# Shaping a nanobody against a ParE-like toxin

A phenylalanine offered its ring from one of the target's helices, beside a run of aliphatic side chains, with a strand on one side and polar helical residues on the other. That was our site, on a ParE-like toxin domain protein from a type II toxin-antitoxin system of Actinomycetota.

The target: MEYQLKFHPAAAKDLFKLAKNSKALGQIIIDNHLPKIVGDPLNAGRRKKGDLSHIFGYNFNYQRVSYRILYQVENDTVRIIALGVHDVAYKKAKKRREQ

The starting nanobody: QVQLVESGGGLVQAGGSLRLSCAASGRTYDIGAMGWFRQAQGKEREFVATIEWVTGNTYYTNSVKGRFTISRDDATNTVYLQMNSLKPEDTAIYYCAAASFTGSKSLRDPSKYDYWGQGTQVTVSS

A model of the two together, with the target as the first chain:
Amino acid sequence: MEYQLKFHPAAAKDLFKLAKNSKALGQIIIDNHLPKIVGDPLNAGRRKKGDLSHIFGYNFNYQRVSYRILYQVENDTVRIIALGVHDVAYKKAKKRREQ
Amino acid sequence: QVQLVESGGGLVQAGGSLRLSCAASGRTYDIGAMGWFRQAQGKEREFVATIEWVTGNTYYTNSVKGRFTISRDDATNTVYLQMNSLKPEDTAIYYCAAASFTGSKSLRDPSKYDYWGQGTQVTVSS
Repeated sequence: MEYQLKFHPAAAKDLFKLAKNSKALGQIIIDNHLPKIVGDPLNAGRRKKGDLSHIFGYNFNYQRVSYRILYQVENDTVRIIALGVHDVAYKKAKKRREQ
Repeated sequence: QVQLVESGGGLVQAGGSLRLSCAASGRTYDIGAMGWFRQAQGKEREFVATIEWVTGNTYYTNSVKGRFTISRDDATNTVYLQMNSLKPEDTAIYYCAAASFTGSKSLRDPSKYDYWGQGTQVTVSS
């Protein structure tokens, strides 16, 4: 089953901001990390617990900084909710999930 | 649900220039790349140029490098294809296409583009 990739509008802005600060980071997210998530979304990230139980977190390091991509999986869709440095991405996803 | 509307095609003499435009509307935040394909009579649809939306990186087929320039306007979700030094071999229907975030290696593959315009005819006379 192939998954469709969708973005929360604010998550698209997160990606643009990261890529504006570092074109190479933006390119690696698009070429490596997003495809890994879309290819196997239930295993690429870790499912969150509690009030974020439908949210998955995918972590990666770039130039010694830890980044996180938070996403939902519904049927055949992977919906990116937040991207950013570790704690900031989590707070964004918690707020945006209710939107 | 993205709609693409092309404009700017027409008839031009060899050596001339044309500028194609393609405006996207709808769920445009899902667009990771927008670009142009073309189909000459009796041939398969071929990649011309694309721009990766987030990075601004551009990709061209070899036969148009140095003559065509793709650019974008983020505010209007519009891509432009400036076509200079046109040749009769450039005669084709030009299709605007948009893809989600498919990665740079997939941008030349038309099967990775989810949205297509209706096409605009470009005819270059000798």

All the structures were computed, so every effect on binding was a prediction, not a measurement. Residues were numbered sequentially along each chain, without an antibody scheme. Each variant was built on the current lead and compared with it, beginning with the starting nanobody.

## 1. Tyr29Val and Val54Tyr

We began with Tyr29Val in CDR1, where the tyrosine rested on target Pro9, and Val54Tyr in CDR2, where the valine met target Leu15, Phe16 and Ile30. Predicted binding was essentially unchanged, and neither change was kept. Val29 still reached Pro9, while Tyr54 exchanged Ile30 for Ala12, perhaps an even trade of hydrophobic surface.

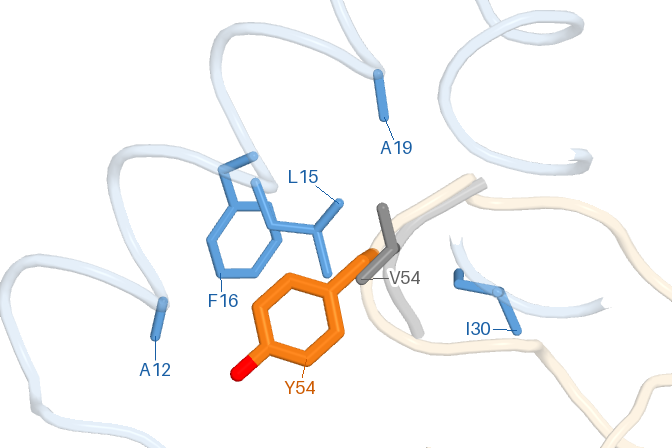
Val54Tyr beside target Ala12, Leu15, Phe16 and Ile30, with the old side chain gray, the new one orange and the target's residues blue. Here and below, any dashes link polar atoms that lie close in one sampled model; the text follows the consensus of the predictions, so the two can differ.

## 2. Glu52Asp and Phe101Leu

Glu52Asp shortened a CDR2 residue that hydrogen-bonded to target Gln27, touched Ile30 and lay near the like-charged Asp31. Phe101Leu replaced a CDR3 ring set against target Leu5, Phe7, Leu15 and Leu34. This variant was predicted to bind far worse, and could not be placed reliably. Both smaller side chains may have fallen short of their partners.

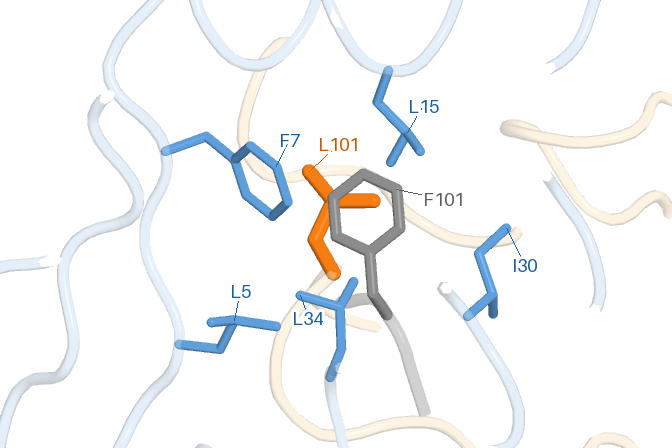
Phe101Leu, overlaid on the earlier design's pose, among target Leu5, Phe7, Leu15 and Leu34.

## 3. Tyr29Leu and Asp30Pro

In CDR1, Tyr29Leu altered the contact with target Pro9, and Asp30Pro replaced a residue that lay against target Lys6 and hydrogen-bonded to the Phe7 backbone. The result was a poorer predicted binder with no dependable pose. Proline stiffens a loop and has no polar side chain, which may have spoiled the fit along the strand.

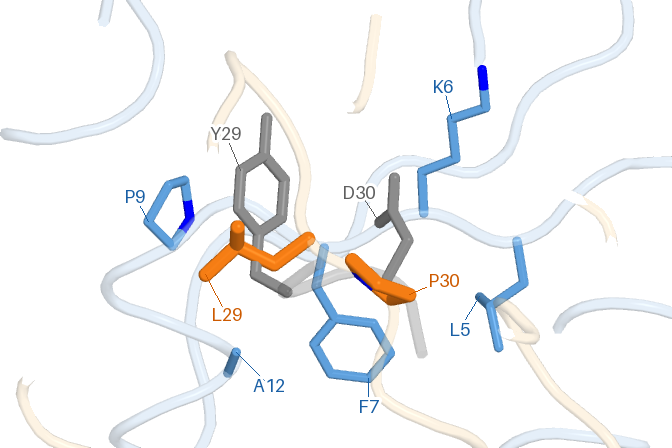
Tyr29Leu and Asp30Pro near target Lys6, Phe7 and Pro9.

## 4. Glu52His and Asn57Gln

Glu52His and Asn57Gln changed CDR2 residues that both hydrogen-bonded to target Gln27, with Asn57 also bonding to target Lys23. Predicted binding was greatly reduced, and the binding mode became uncertain. Both replacements could form hydrogen bonds in principle, so their shape and reach may have been the trouble.

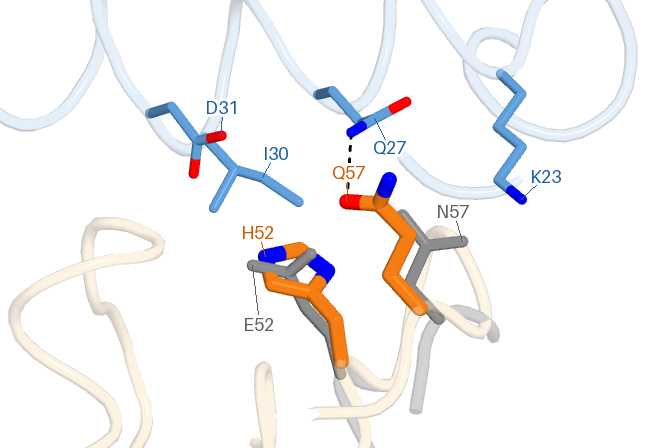
Glu52His and Asn57Gln facing target Lys23, Gln27 and Asp31.

## 5. Phe101Val and Ser104Thr

In CDR3, Phe101Val shrank the ring on the target's leucine-rich patch, while Ser104Thr added a methyl to a residue that hydrogen-bonded to target Asp31 through both backbone and side chain. The pair made a much poorer predicted binder, without a trustworthy pose. Valine probably left the patch underfilled, though threonine could also have disturbed the polar contact.

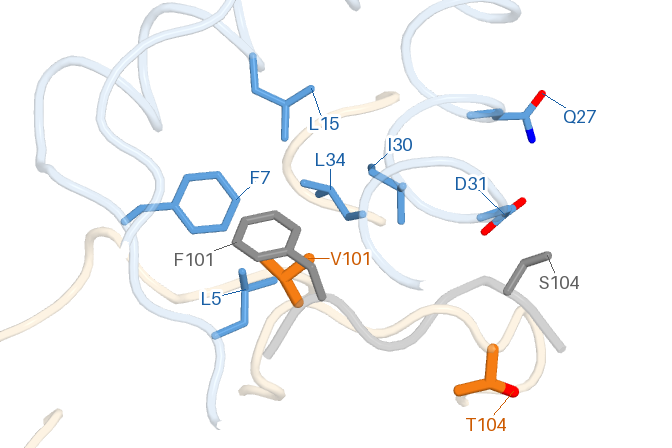
Phe101Val and Ser104Thr with target Leu5, Phe7, Asp31 and Leu34.

## 6. Tyr29Val and Thr55Val

Tyr29Val returned, at the contact with target Pro9, alongside Thr55Val in CDR2, where threonine lay against target Lys23 and Gln27. This variant was predicted to bind better and became the current lead. Val29 only grazed target Phe7, Pro9 and Ala12, while Val55 settled against Gly26 and Gln27. Glycine leaves a helix face open, which might suit a methyl in place of a hydroxyl, but neither change was tested alone.

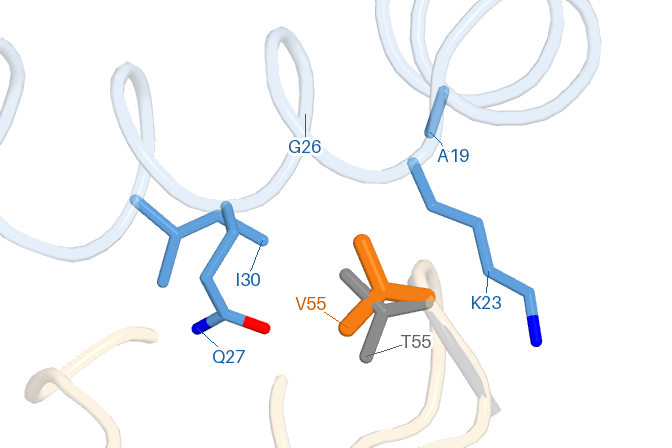
Thr55Val beside target Lys23, Gly26, Gln27 and Ile30.

## 7. Val54Trp and Phe101Met

Val54Trp enlarged the residue touching target Leu15, Phe16 and Ile30. Phe101Met replaced the ring that, in the current lead, met target Leu5, Phe7, Leu15 and Ile30. Predicted binding was sharply reduced, and no clear pose emerged. Tryptophan may have been too bulky, or methionine too flexible to stand in for a flat ring.

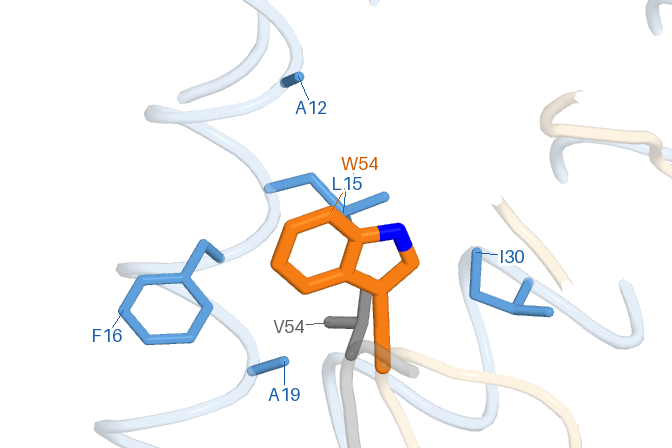
Val54Trp near target Ala12, Leu15, Phe16 and Ile30.

## 8. Trp53Val and Phe101Val

Trp53Val removed a CDR2 ring that just brushed target Phe16, and Phe101Val again trimmed the residue over the hydrophobic patch. The variant was predicted to bind much worse, with its placement unresolved. Losing the more extensive Phe101 contacts was a plausible cause, although Trp53 might also have supported its own loop.

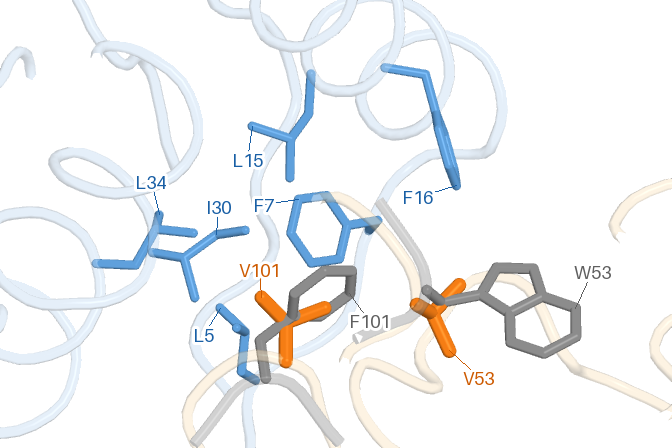
Phe101Val and Trp53Val with target Leu5, Phe7, Leu15 and Phe16.

## 9. Arg27Tyr and Glu52Tyr

Arg27Tyr changed a CDR1 residue that hydrogen-bonded to the target's Phe7 backbone near the like-charged Lys6. Glu52Tyr changed the partner of target Gln27, close to Asp31. Together they gave a far poorer predicted binder that could not be positioned with confidence. Any relief from charge repulsion was perhaps outweighed by awkward rings and forfeited hydrogen bonds.

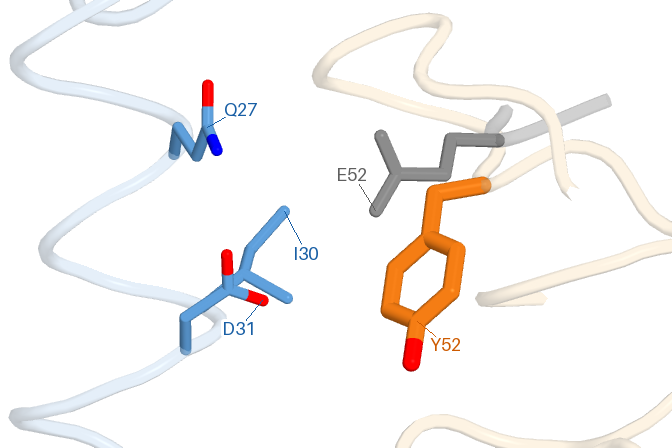
Glu52Tyr next to target Gln27, Ile30 and Asp31.

## 10. Val54Asn and Tyr59Met

Val54Asn put an amide where valine met target Leu15, Phe16 and Ile30, and Tyr59Met replaced a CDR2 residue in faint contact with target Gln27. Predicted binding was heavily reduced, leaving no reliable pose. An amide would find few hydrogen-bond partners on that oily surface, though the methionine's share remained unknown.

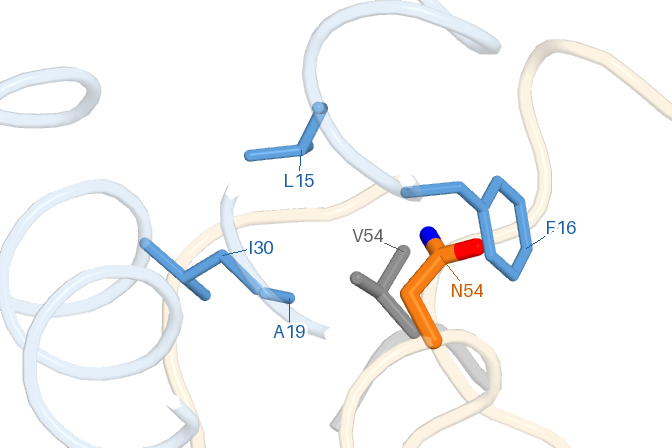
Val54Asn, superimposed on the earlier design's pose, by target Leu15, Phe16 and Ile30.

## 11. Asp30Ser and Phe101Glu

Asp30Ser shortened the residue contacting target Lys6 and the Phe7 backbone, while Phe101Glu put an acid in place of the CDR3 ring on the hydrophobic patch. This one was predicted to bind far worse, and its pose was uncertain. Burying a charge among leucines is usually costly, and serine may have lost the hold on the strand as well.

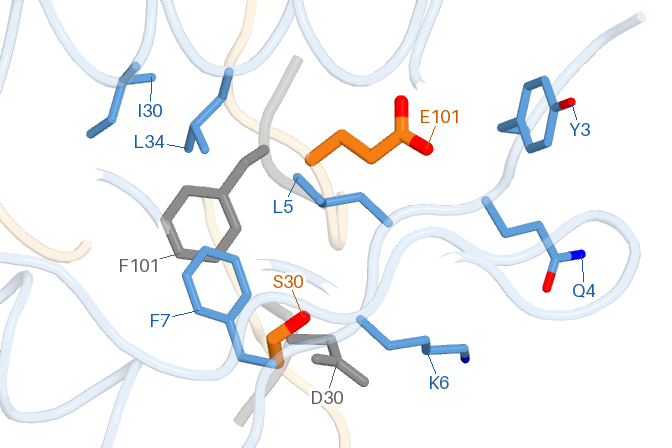
Phe101Glu and Asp30Ser, placed on the earlier design's pose, with target Leu5, Lys6, Phe7 and Leu34.

## 12. Arg27Tyr and Asp30Glu

Arg27Tyr and Asp30Glu changed CDR1 residues that both hydrogen-bonded to the target's Phe7 backbone near Lys6. Predicted binding was reduced. Tyr27 made no lasting contact, and Glu30 stayed against Lys6 but lost the backbone bond. The binder's Phe101 also let go of target Phe7 and Leu15, suggesting that these bonds helped seat the wider interface.

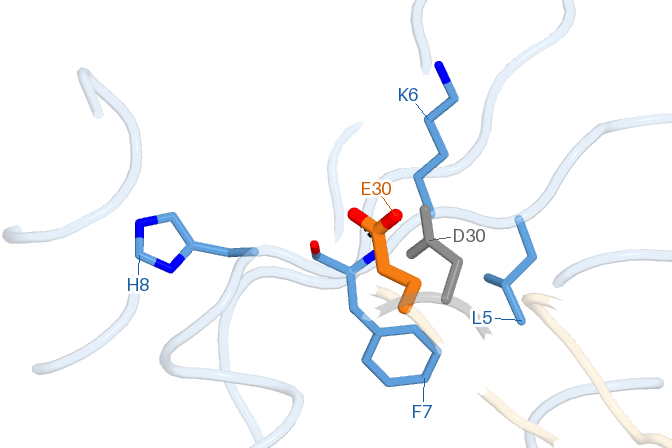
Asp30Glu along target Leu5, Lys6, Phe7 and His8.

## 13. Arg27Trp and Asn57Lys

Arg27Trp replaced the arginine bonded to the target's Phe7 backbone, and Asn57Lys lengthened a hydrogen-bond partner of target Gln27. The variant was a poorer predicted binder, and its pose shifted. Trp27 had no persistent partner, and Lys57 merely skimmed Gln27 and Asp31. Although the binder's Val29 gained contact with Pro9, its Glu52 lost the bond to Gln27 and its Ser104 lost the backbone bond to Asp31. The polar network seemed to have loosened.

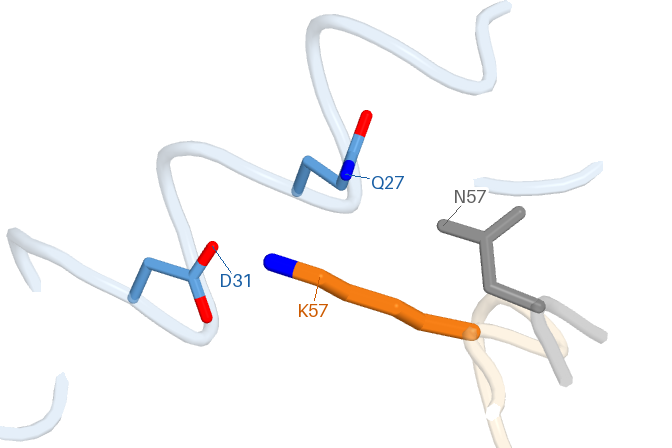
Asn57Lys near target Gln27 and Asp31.

## 14. Val55Ser and Phe101Trp

Val55Ser put a small polar residue where valine rested on target Gly26 and Gln27, and Phe101Trp enlarged the ring on the hydrophobic patch. The combination was predicted to bind much worse and found no convincing pose. Serine may have given up useful packing, and the patch may have lacked room for tryptophan.

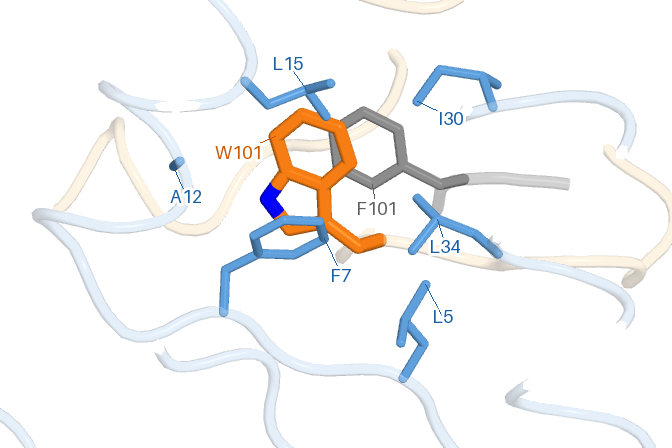
Phe101Trp among target Leu5, Phe7, Leu15, Ile30 and Leu34.

## 15. Val54Tyr and Asn57Ser

Val54Tyr revisited the contact with target Leu15, Phe16 and Ile30, now with Asn57Ser shortening a partner of target Gln27. Predicted binding was improved, and this became the current lead. Tyr54 covered Ala12, Leu15 and Phe16, and Ser57 kept the hydrogen bond. The binder's Val55 picked up Ile30, while its framework Asp74 reached Phe16. Since Val54Tyr had brought no net gain in variant 1, the benefit may have depended on serine or on the neighboring Val55.

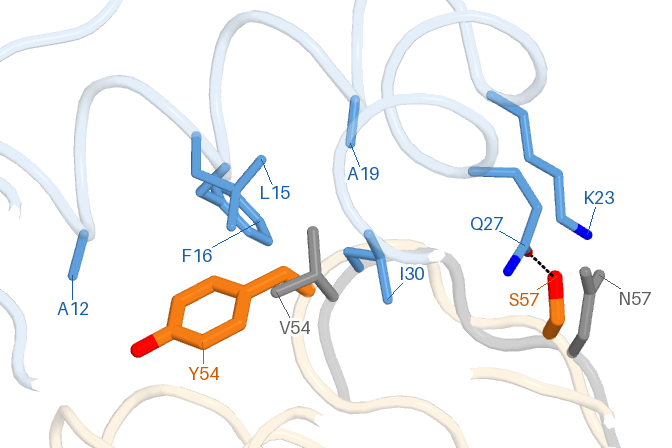
Val54Tyr and Asn57Ser with target Ala12, Leu15, Phe16 and Gln27.

## 16. Glu52Asn and Tyr59Asn

Glu52Asn shortened and neutralized the residue bonded to target Gln27 near Asp31, and Tyr59Asn replaced the ring that grazed Gln27. The variant was predicted to bind worse. Asn52 only brushed Gln27 and Ile30, and Asn59 made no stable contact. The binder's Ser104 lost its bonds to Asp31, and its Phe101 lost Leu15. Asparagine at 52 was probably too short to preserve the Gln27 bond.

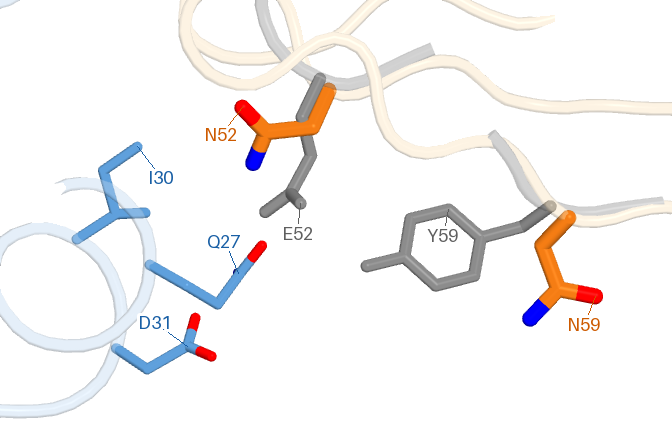
Glu52Asn and Tyr59Asn opposite target Gln27, Ile30 and Asp31.

## 17. Glu52Gln and Gly103Arg

Glu52Gln neutralized that same partner of target Gln27 at equal length, while Gly103Arg added a side chain where CDR3 lightly touched target Ile30 and Asp31. The result was a better predicted binder, which took over as the current lead. Gln52 kept the hydrogen bond without placing a negative charge near Asp31, and Arg103 lay against Asp31 and Pro35. Both plausibly suited this acidic spot, though their contributions could not be separated.

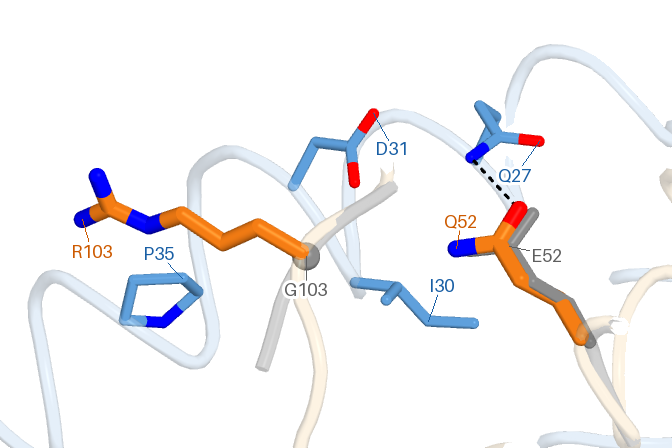
Glu52Gln and Gly103Arg around target Gln27, Asp31 and Pro35.

## 18. Lys105Ser and Lys112Arg

Lys105Ser and Lys112Arg changed CDR3 lysines that had no regular contact with the target. Predicted binding stayed about the same, and the current lead was retained. Neither replacement engaged the target, which probably explained the lack of effect.

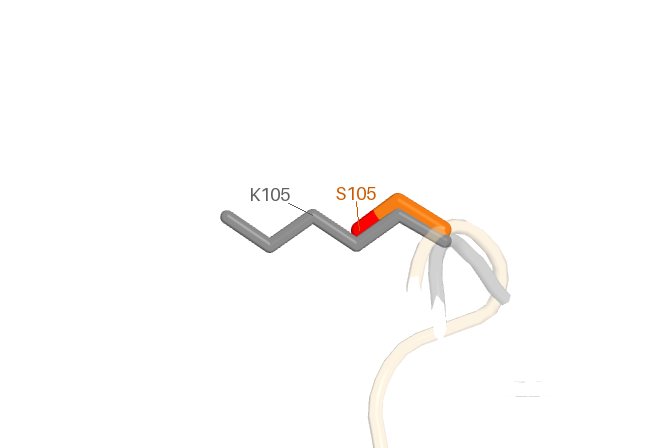
Lys105Ser, with no target residue near enough to be drawn.

## What this target wanted from a binder

Variant 17 was the best overall, carrying Tyr29Val, Glu52Gln, Val54Tyr, Thr55Val, Asn57Ser and Gly103Arg. It was predicted to bind far better than the starting nanobody, with moderate confidence in the modeled interface.

Its sequence: QVQLVESGGGLVQAGGSLRLSCAASGRTVDIGAMGWFRQAQGKEREFVATIQWYVGSTYYTNSVKGRFTISRDDATNTVYLQMNSLKPEDTAIYYCAAASFTRSKSLRDPSKYDYWGQGTQVTVSS

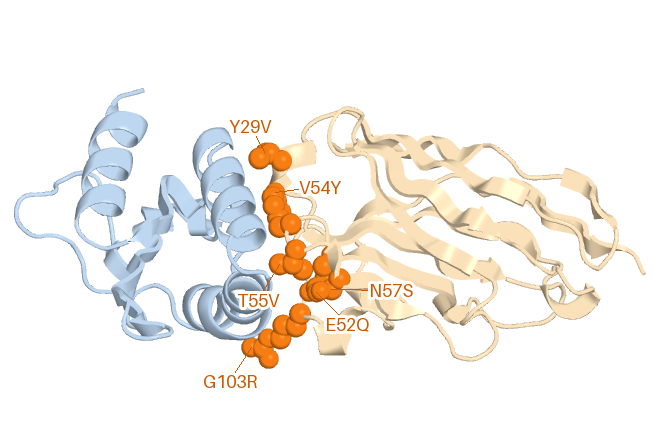
The final complex, with the target pale blue, the binder pale orange and side chains that differ from the start as orange spheres.

Changes always came in pairs, so each positional preference was an inference. For the hydrophobic surface, the predictions favored binder Phe101, which finished against target Leu5 and Leu34. Every variant replacing it was a much poorer predicted binder. They also favored Tyr54 over target Ala12, Leu15 and Phe16, with a compact, nonpolar Val55 against Gly26, Gln27 and Ile30.

Along the strand, the predictions favored keeping binder Arg27 and Asp30 bonded to the target's Phe7 backbone, while a small Val29 sufficed at Pro9. On the polar helix, they favored neutral partners of suitable length for target Gln27, namely binder Gln52 and Ser57, with Arg103 and Ser104 meeting target Asp31.

They argued against shortened or ring-bearing side chains at binder position 52, longer ones at 57, asparagine or tryptophan at 54, and any change that gave up the hydrogen bonds to the target's strand.